Refining a minibinder against endoribonuclease YbeY

The starting design is a 65-residue helical minibinder that sits against endoribonuclease YbeY from Acetobacteraceae. Nothing here has been tested at the bench: every structure and every effect on binding is a computed prediction.

Target sequence: MKRPTAPHAEVLVSDPRWRAALGNVEQLVQRACQMAQRHGNIFPENRPGPSFVFADDRHIRQLNAQFRGKNKPTNVLTFEPPAPMLGGDIILAYETMYREALQARKTLRAHTVHLTVHGLLHLAGYDHHHPGEARQMEGLETFILRRMGFGDPWKPRIYPSC

Starting binder sequence: MSRIIRRVRYLLESDAPPEEIRRELREILPEYHDIWRQLARRLDSMSGEELREILEWFAEGRARE

Computed backbone of the complex, before any changes:
């Protein structure tokens, strides 16, 4: 038996600014899923694909308050599947993502692909609470992004004295 | 927000039967239908045990940034 291909990701674009900025959001997400599966083998067999909502600060703030106790927006939230027959759920917030991209001097597209992969890795059980976990998760994120043709930091070989 | 967690805890504490759990979730999830669409579609096919696992999942309130 060969390794399964990535499952189909469900995508809802609830804030139209995502369409104006990125166009075919569904294709972008599916490519991320395909590369994450190819290089990270992160999708279990017999589970539906993840569900994404490309939303806004207002919606994500509501969820952040309810589920993390923080009454403020954030860039992305992930919810592990509540049962084996369900995929996980990922929601992104346009305004926070846009602001972060500007501050980091990145395109919104590059930032969005990064956080899409980030959310997928969370669904696979990766975490970044400890340095070892963070290094592992970040290493895989960078690898996937590089294979997708994104990854501004993997060029910054502007490390001091290395 | 707090509405779904309160409803979920009530259903757990009252040992609600599966048909009541399905009905209550079907009424509250549309406020969040943007996020839990797969769950909403599968409510009718879930066993009572699976429905209670869903309630416990919501009561624990897990999300990652």
């Amino acid at each position: 038996m060969k390794r399964p291909t990535a499952p189909h990701a469900e995508v809802l674009v609830s804030d139209p600014r995502w369409r104006a900025a990125l166009g075919n959001v569904e294709q972008l997400v599916q490519r991320a899923c395909q590369m994450a599966q190819r290089h990270g083998n992160i999708f279990p067999e017999n589970r539906p694909g993840p569900s994404f909502v490309f939303a806004d600060d207002r919606h994500i703030r509501q969820l952040n308050a309810q589920f993390r106790g923080k009454n403020k927006p954030t860039n992305v939230l992930t919810f592990e599947p509540p049962a084996p027959m369900l995929g996980g759920d990922i929601i992104l917030a346009y305004e926070t993502m846009y602001r972060e991209a500007l501050q980091a001097r990145k395109t919104l597209r590059a930032h969005t692909v990064h956080l899409t992969v980030h959310g997928l890795l969370h669904l696979a059980g990766y975490d970044h609470h400890h340095p070892g976990e963070a290094r592992q998760m970040e290493g895989l994120e960078t690898f996937i992004l590089r294979r997708m043709g994104f990854g501004d930091p993997w060029k910054p070989r502007i490390y001091p004295s290395c | 927000m707090s509405r779904i967690i309160r409803r979920v805890r009530y259903l757990l504490e009252s040992d609600a039967p599966p048909e009541e759990i399905r009905r209550e979730l079907r009424e509250i999830l549309p406020e969040y239908h943007d996020i839990w669409r797969q769950l909403a579609r599968r409510l009718d096919s879930m066993s009572g045990e699976e429905l209670r696992e869903i309630l416990e999942w919501f009561a624990e309130g897990r999300a990652r940034e």

The binder's I35 and W36, in the loop before helix 3, rest on a largely hydrophobic target surface that includes V53, L63, F67, F79 and I91. Helix 3 runs past target E10, L12 and L86, while helix 4 lays W57 and F58 against target F67, F79 and P82. In the binder's tail, R64 pairs its backbone with that of target T78, and E65 forms a salt bridge with target R68.

Each round makes several changes to the best binder so far, the incumbent, and is judged against it.

Round 1. The changes are I5L, R37M and A63P. Binder I5, in helix 1, grazes target Q66; R37 touches target L12 and hydrogen bonds to S51; A63, in the tail, rests on target R68 and F79. Predicted affinity following these changes turns out lower. P63 adds contacts with target F67 and L77, but M37 loses the hydrogen bond. That loss, or a tail stiffened by proline, may be the cost.

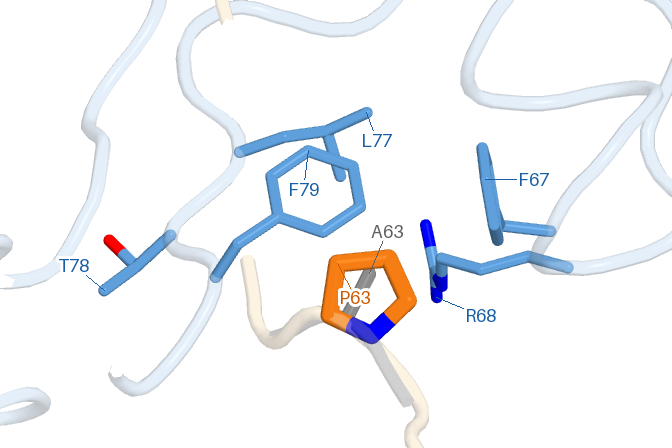
A63P, with the old side chain in gray, the new one in orange, and target F67, R68, L77 and F79 in blue. Dashes in these pictures mark polar contacts in a single prediction; the text goes by what most predictions agree on, which may be fewer bonds.

Round 2. I5T alters the same position near target Q66, and E65K reverses the charge of a residue bonded to target R68 and T74. The pair yields a binder predicted to be about equivalent to the incumbent, which stays. K65 loses both side-chain bonds but still lies against those residues, and its backbone still bonds to target H118 and H122. The terminal salt bridge therefore seems dispensable.

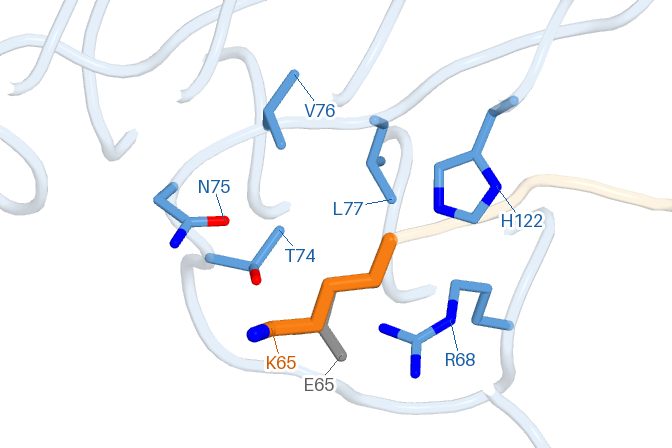
E65K beside target R68, T74 and H122.

Round 3. R37L replaces the arginine on target L12 and S51, and E65W the glutamate on target R68 and T74. The computed consequence is that binding worsens greatly. No reliable bound arrangement emerges, so contacts cannot explain the result, though tryptophan may be too bulky for the tail's site.

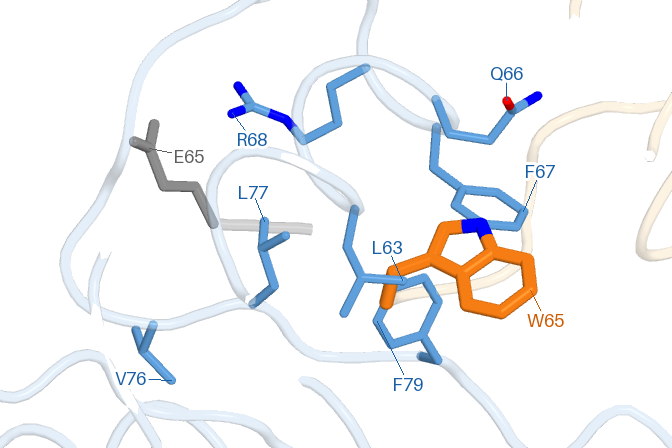
E65W, overlaid on the incumbent's pose, near target F67, R68, L77 and F79.

Round 4. R37Y, L39I and R64Y come together. Binder R37 meets target L12 and S51, L39 leans on target L86, and R64 forms salt bridges with target E80 and D127. Predicted affinity turns out higher, and all three changes pass into a new incumbent. Y37 spreads over target E10, L12, S51 and V53 and hydrogen bonds to the backbone of E10 and F52. I39 only brushes target L86, while Y64 trades the salt bridges for a hydrogen bond to target E80. The fit of Y37 across the target's strands is the likeliest gain, though it is not tested alone.

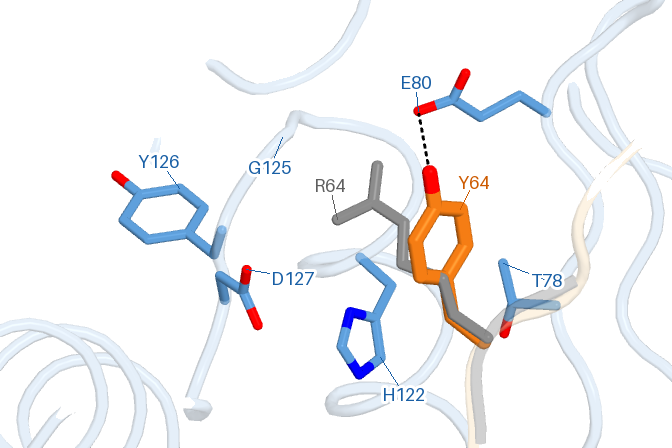
R64Y among target T78, E80, H122 and D127.

Round 5. W57T and Y64T shrink two aromatics, the first lying on target F79 and P82, the second on target E80 and H122. They yield what is predicted to be a far looser binder. Its placement is uncertain; plausibly threonine is too small to cover what the rings covered.

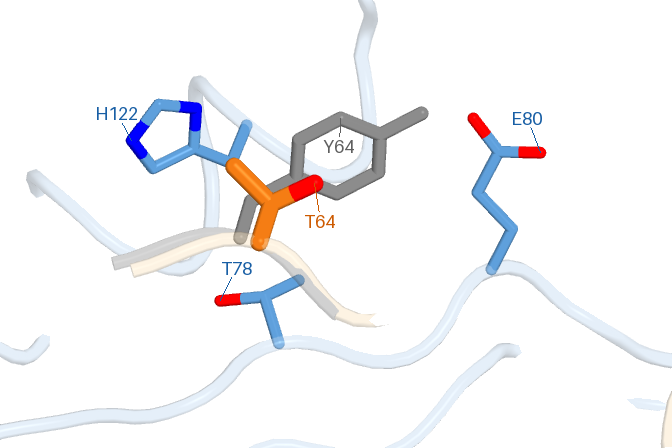
Y64T with target T78, E80 and H122.

Round 6. E53A trims a helix 4 residue that skims target P82, A83 and P84, and E65D shortens the side chain on target R68 and T74. Modelled binding roughly holds, and neither change is kept. A53 still skims target P82, while D65 retains the salt bridge to target R68 but lets go of T74. Neither glutamate appears essential.

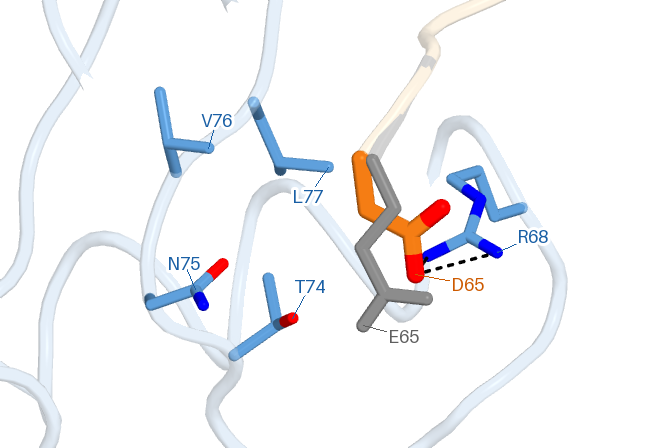
E65D next to target R68, T74 and N75.

Round 7. This round combines Y32L, W57F and E65A. Binder Y32, in helix 2, lies on target L63 and hydrogen bonds to Q66; W57 covers target F79 and P82 and bonds to the E80 backbone; E65 engages target R68 and T74. Computed affinity turns out much lower. L32 scarcely reaches target Q66, A65 keeps only backbone bonds, and F57 loses the hydrogen bond but adds target F67. Thinner packing at binder positions 32 and 65 may be responsible, though the three effects cannot be separated here.

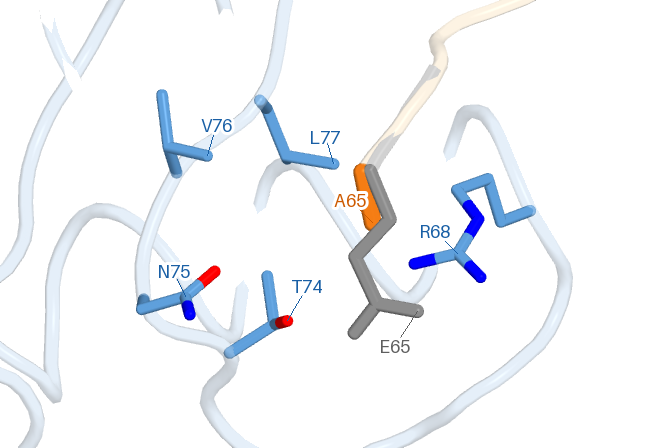
E65A near target R68, T74 and L77.

Round 8. E31Q alters a residue at the fringe of target Q62, I35Y enlarges one nestled among target V53, L63 and I91, and F58E replaces the ring on target F67. The result is expected to be a far looser binder, and it has no dependable pose. Crowding at binder position 35 and a charge against a hydrophobic surface at 58 are both plausible causes.

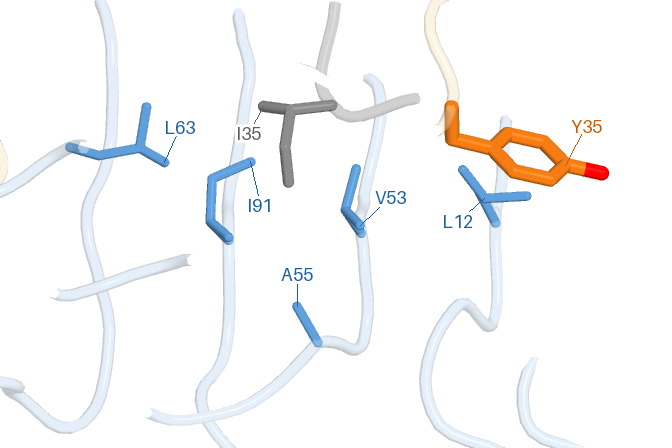
I35Y, overlaid on the incumbent's pose, among target L12, V53, L63 and I91.

Round 9. Y37R returns arginine to the site where tyrosine spans the target's strands, and W57I replaces the ring on target F79 and P82. In the prediction, binding worsens sharply. R37 gains a salt bridge to target E10 but lacks tyrosine's bonds to the target backbone, and I57 touches only target P82. The new charge pair apparently cannot make up for two lost rings.

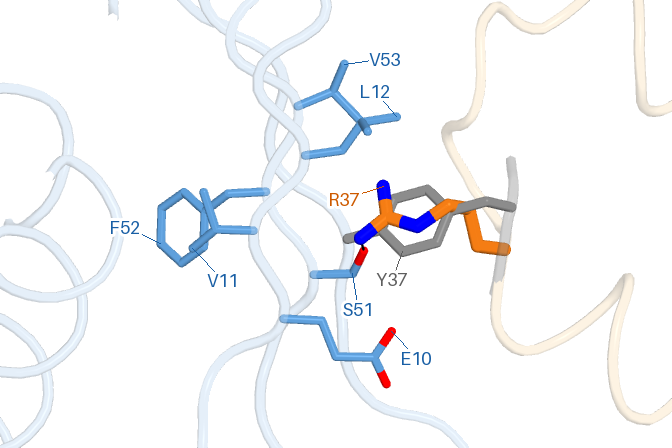
Y37R against target E10, L12, S51, F52 and V53.

Round 10. Q38Y enlarges a helix 3 residue lying on target E10 and S51, and G61M adds a side chain to a loop glycine just touching target F67. Predicted affinity turns out far lower. The variant cannot be placed with confidence. Tyrosine may not fit, or the turn into the tail may need glycine's flexibility.

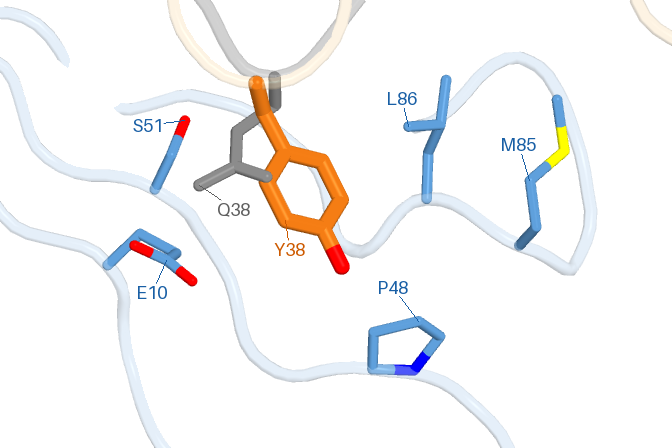
Q38Y beside target E10, P48, S51 and L86.

Round 11. Y37Q, F58M and A63W alter residues that rest, respectively, on the target's strands, on its F67, and on its R68 and F79. They yield a much looser binder in the model. With no trustworthy pose, the reason is a guess: two aromatic contacts are removed while a large ring enters an alanine's space.

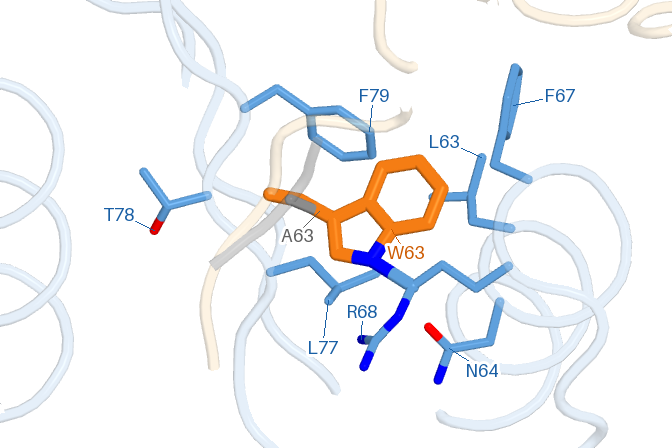
A63W among target F67, R68, L77 and F79.

Round 12. The changes are R41E, R42K and E53K. Binder R41 forms a salt bridge with target E10, R42 leans on target L86, and E53 skims the target loop around P82. Predicted binding worsens. E41 now sits near the like charge of target E10, K42 bonds to the backbone of target M85, and K53 remains peripheral. Repulsion in place of attraction is the simplest reading.

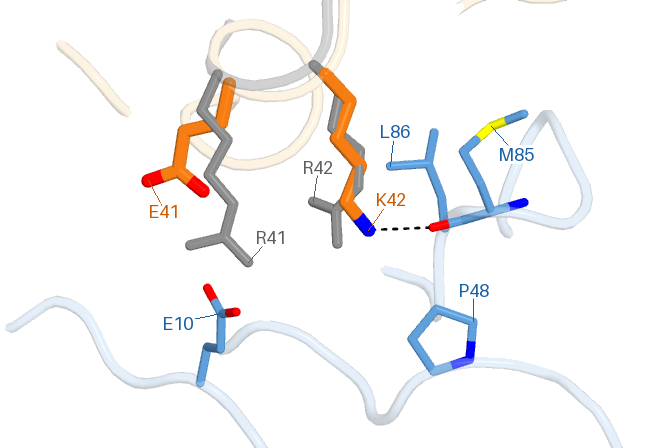
R41E and R42K with target E10, P48, M85 and L86.

Round 13. E31D shortens the residue bordering target Q62, Y64W enlarges the ring on target E80 and H122, and E65M removes the charge facing target R68. Modelled affinity turns out far lower. No credible pose is available to explain it. Since binder position 65 has accepted lysine and aspartate, suspicion falls tentatively on the bulk of W64.

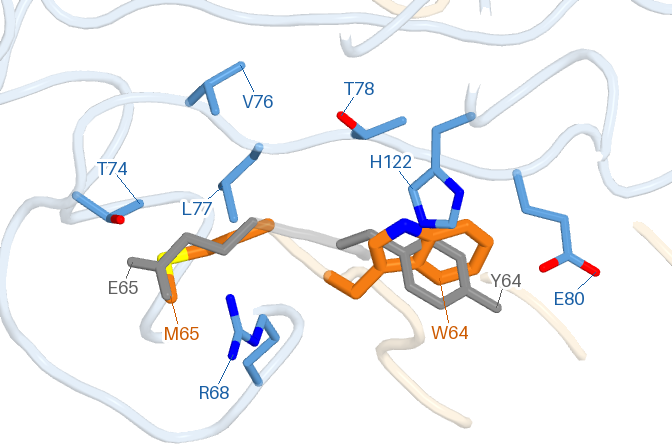
Y64W and E65M near target R68, T74, T78, E80 and H122.

Round 14. Y32F removes the hydroxyl from a residue bonded to target Q66, F58I replaces the ring on target F67, and A63S adds a hydroxyl beside target R68 and F79. Together they yield a binder predicted to be far looser, with no settled position on the target. Every variant lacking binder F58 has fared badly, which hints that its ring matters, although other changes always accompany the loss.

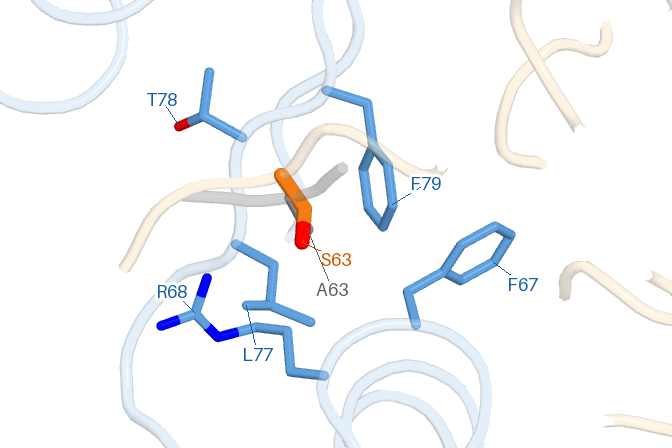
A63S beside target F67, R68 and F79.

Round 15. D34M changes a loop residue in light contact with target L12, and R41Q neutralizes the partner of target E10. The computed consequence is much weaker binding. M34 only grazes target L12 and V53, Q41 makes no lasting contact, and binder Y37 loses its hold on target L12 and F52. As in round 12, losing the salt bridge may unsettle helix 3.

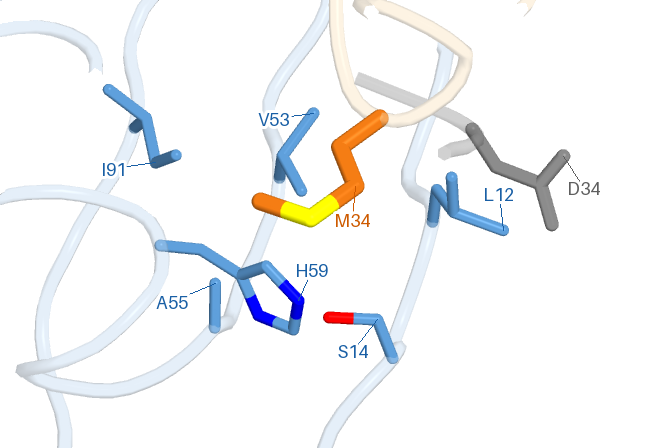
D34M near target L12, S14, V53 and I91.

Round 16. W57F reduces the ring on target F79 and P82, and Y64R restores arginine where tyrosine meets target E80 and H122. Predicted affinity turns out higher, and this variant becomes the incumbent. F57 reaches target F67 as well as F79 and P82, while R64 regains the salt bridge to target E80 and keeps the backbone pairing with T78. Either could supply the gain. The result also suggests that W57F was not the main problem in round 7.

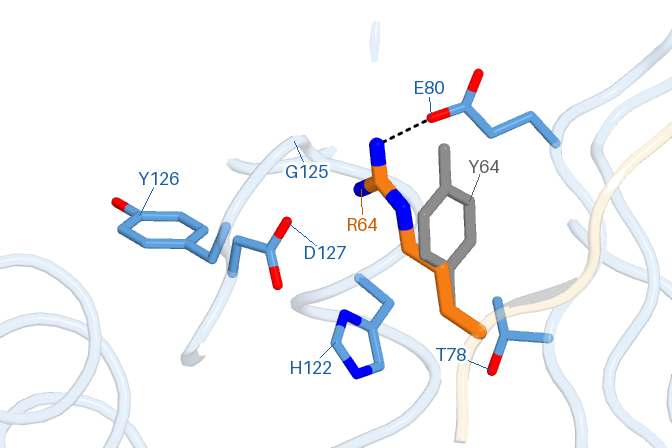
Y64R among target T78, E80, H122 and D127.

Round 17. D34L alters the residue brushing target L12, I35V shortens the one on target L63 and I91, and E65D shortens the one on target R68 and T74. These yield a binder expected to be much looser. L34 settles on target L12, V35 shifts to target V53, and binder Y37 loses contact with target F52 and V53. D65 keeps its salt bridge and was tolerated in round 6, so the changes at 34 and 35 are the likelier cause.

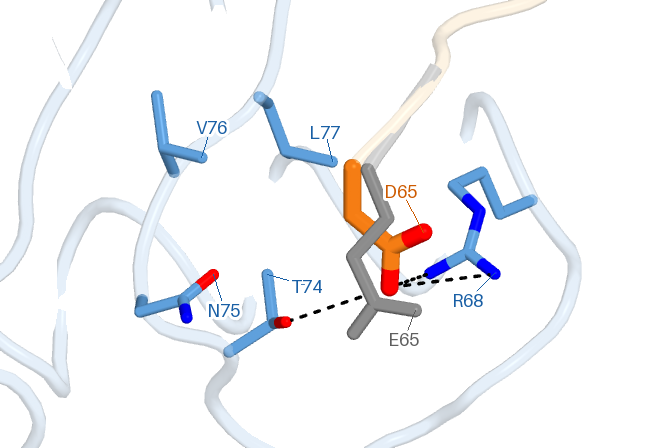
E65D with target R68, T74 and V76.

Round 18. Y32F alters the tyrosine on target L63 and Q66, and I35V trims the isoleucine on target L63 and I91. Predicted binding worsens, and the incumbent stays. Both new residues keep those neighbours, but the hydrogen bonds to target Q66 from binder position 32 and the F58 backbone disappear. These losses, or valine's smaller volume, may account for the decline.

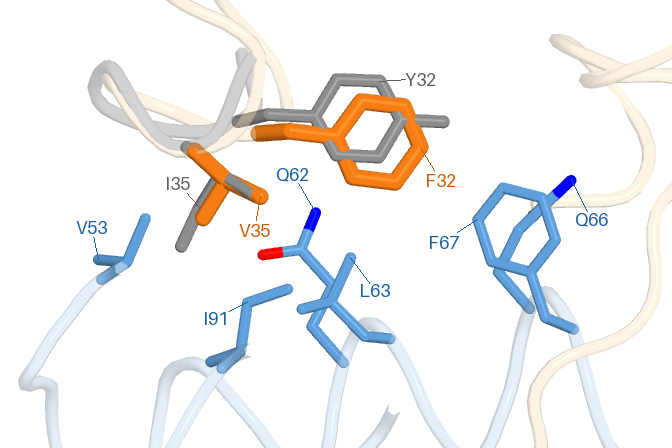
Y32F and I35V beside target V53, L63, Q66 and I91.

The best design overall comes from round 16 and is predicted to bind far better than the start. It carries R37Y, L39I and W57F, with position 64 back at its original arginine.

Final binder sequence: MSRIIRRVRYLLESDAPPEEIRRELREILPEYHDIWYQIARRLDSMSGEELREILEFFAEGRARE

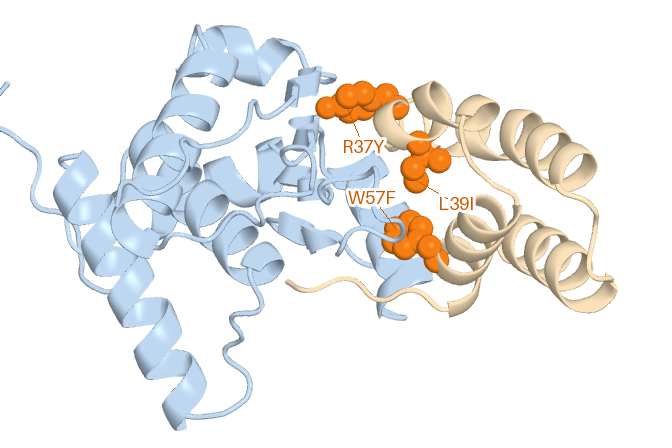
The whole final complex, with the target in pale blue, the binder in pale orange, and side chains that differ from the start as orange spheres.

The predictions favor a binder that covers the target's hydrophobic surface with side chains of well-matched size: I35 on target L63 and I91, and aromatic W36, F57 and F58 around target F67, F79 and P82. They also favor tyrosine where a ring can both pack and hydrogen bond, at binder position 37 on the target's strands and at 32 beside target Q66. Arginines at binder positions 41 and 64 suit target E10 and E80, and the tail's backbone should stay within reach of target T78, H118 and H122. Because changes always came in groups, these preferences are inferences.

Binder positions 5, 53 and 65 show some latitude, with 65 accepting either charge. The predictions argue against large rings at binder positions 35, 38, 63 and 65, tryptophan at 64, a negative charge facing target E10, valine at 35, and non-aromatic replacements at 32, 37, 57 or 58.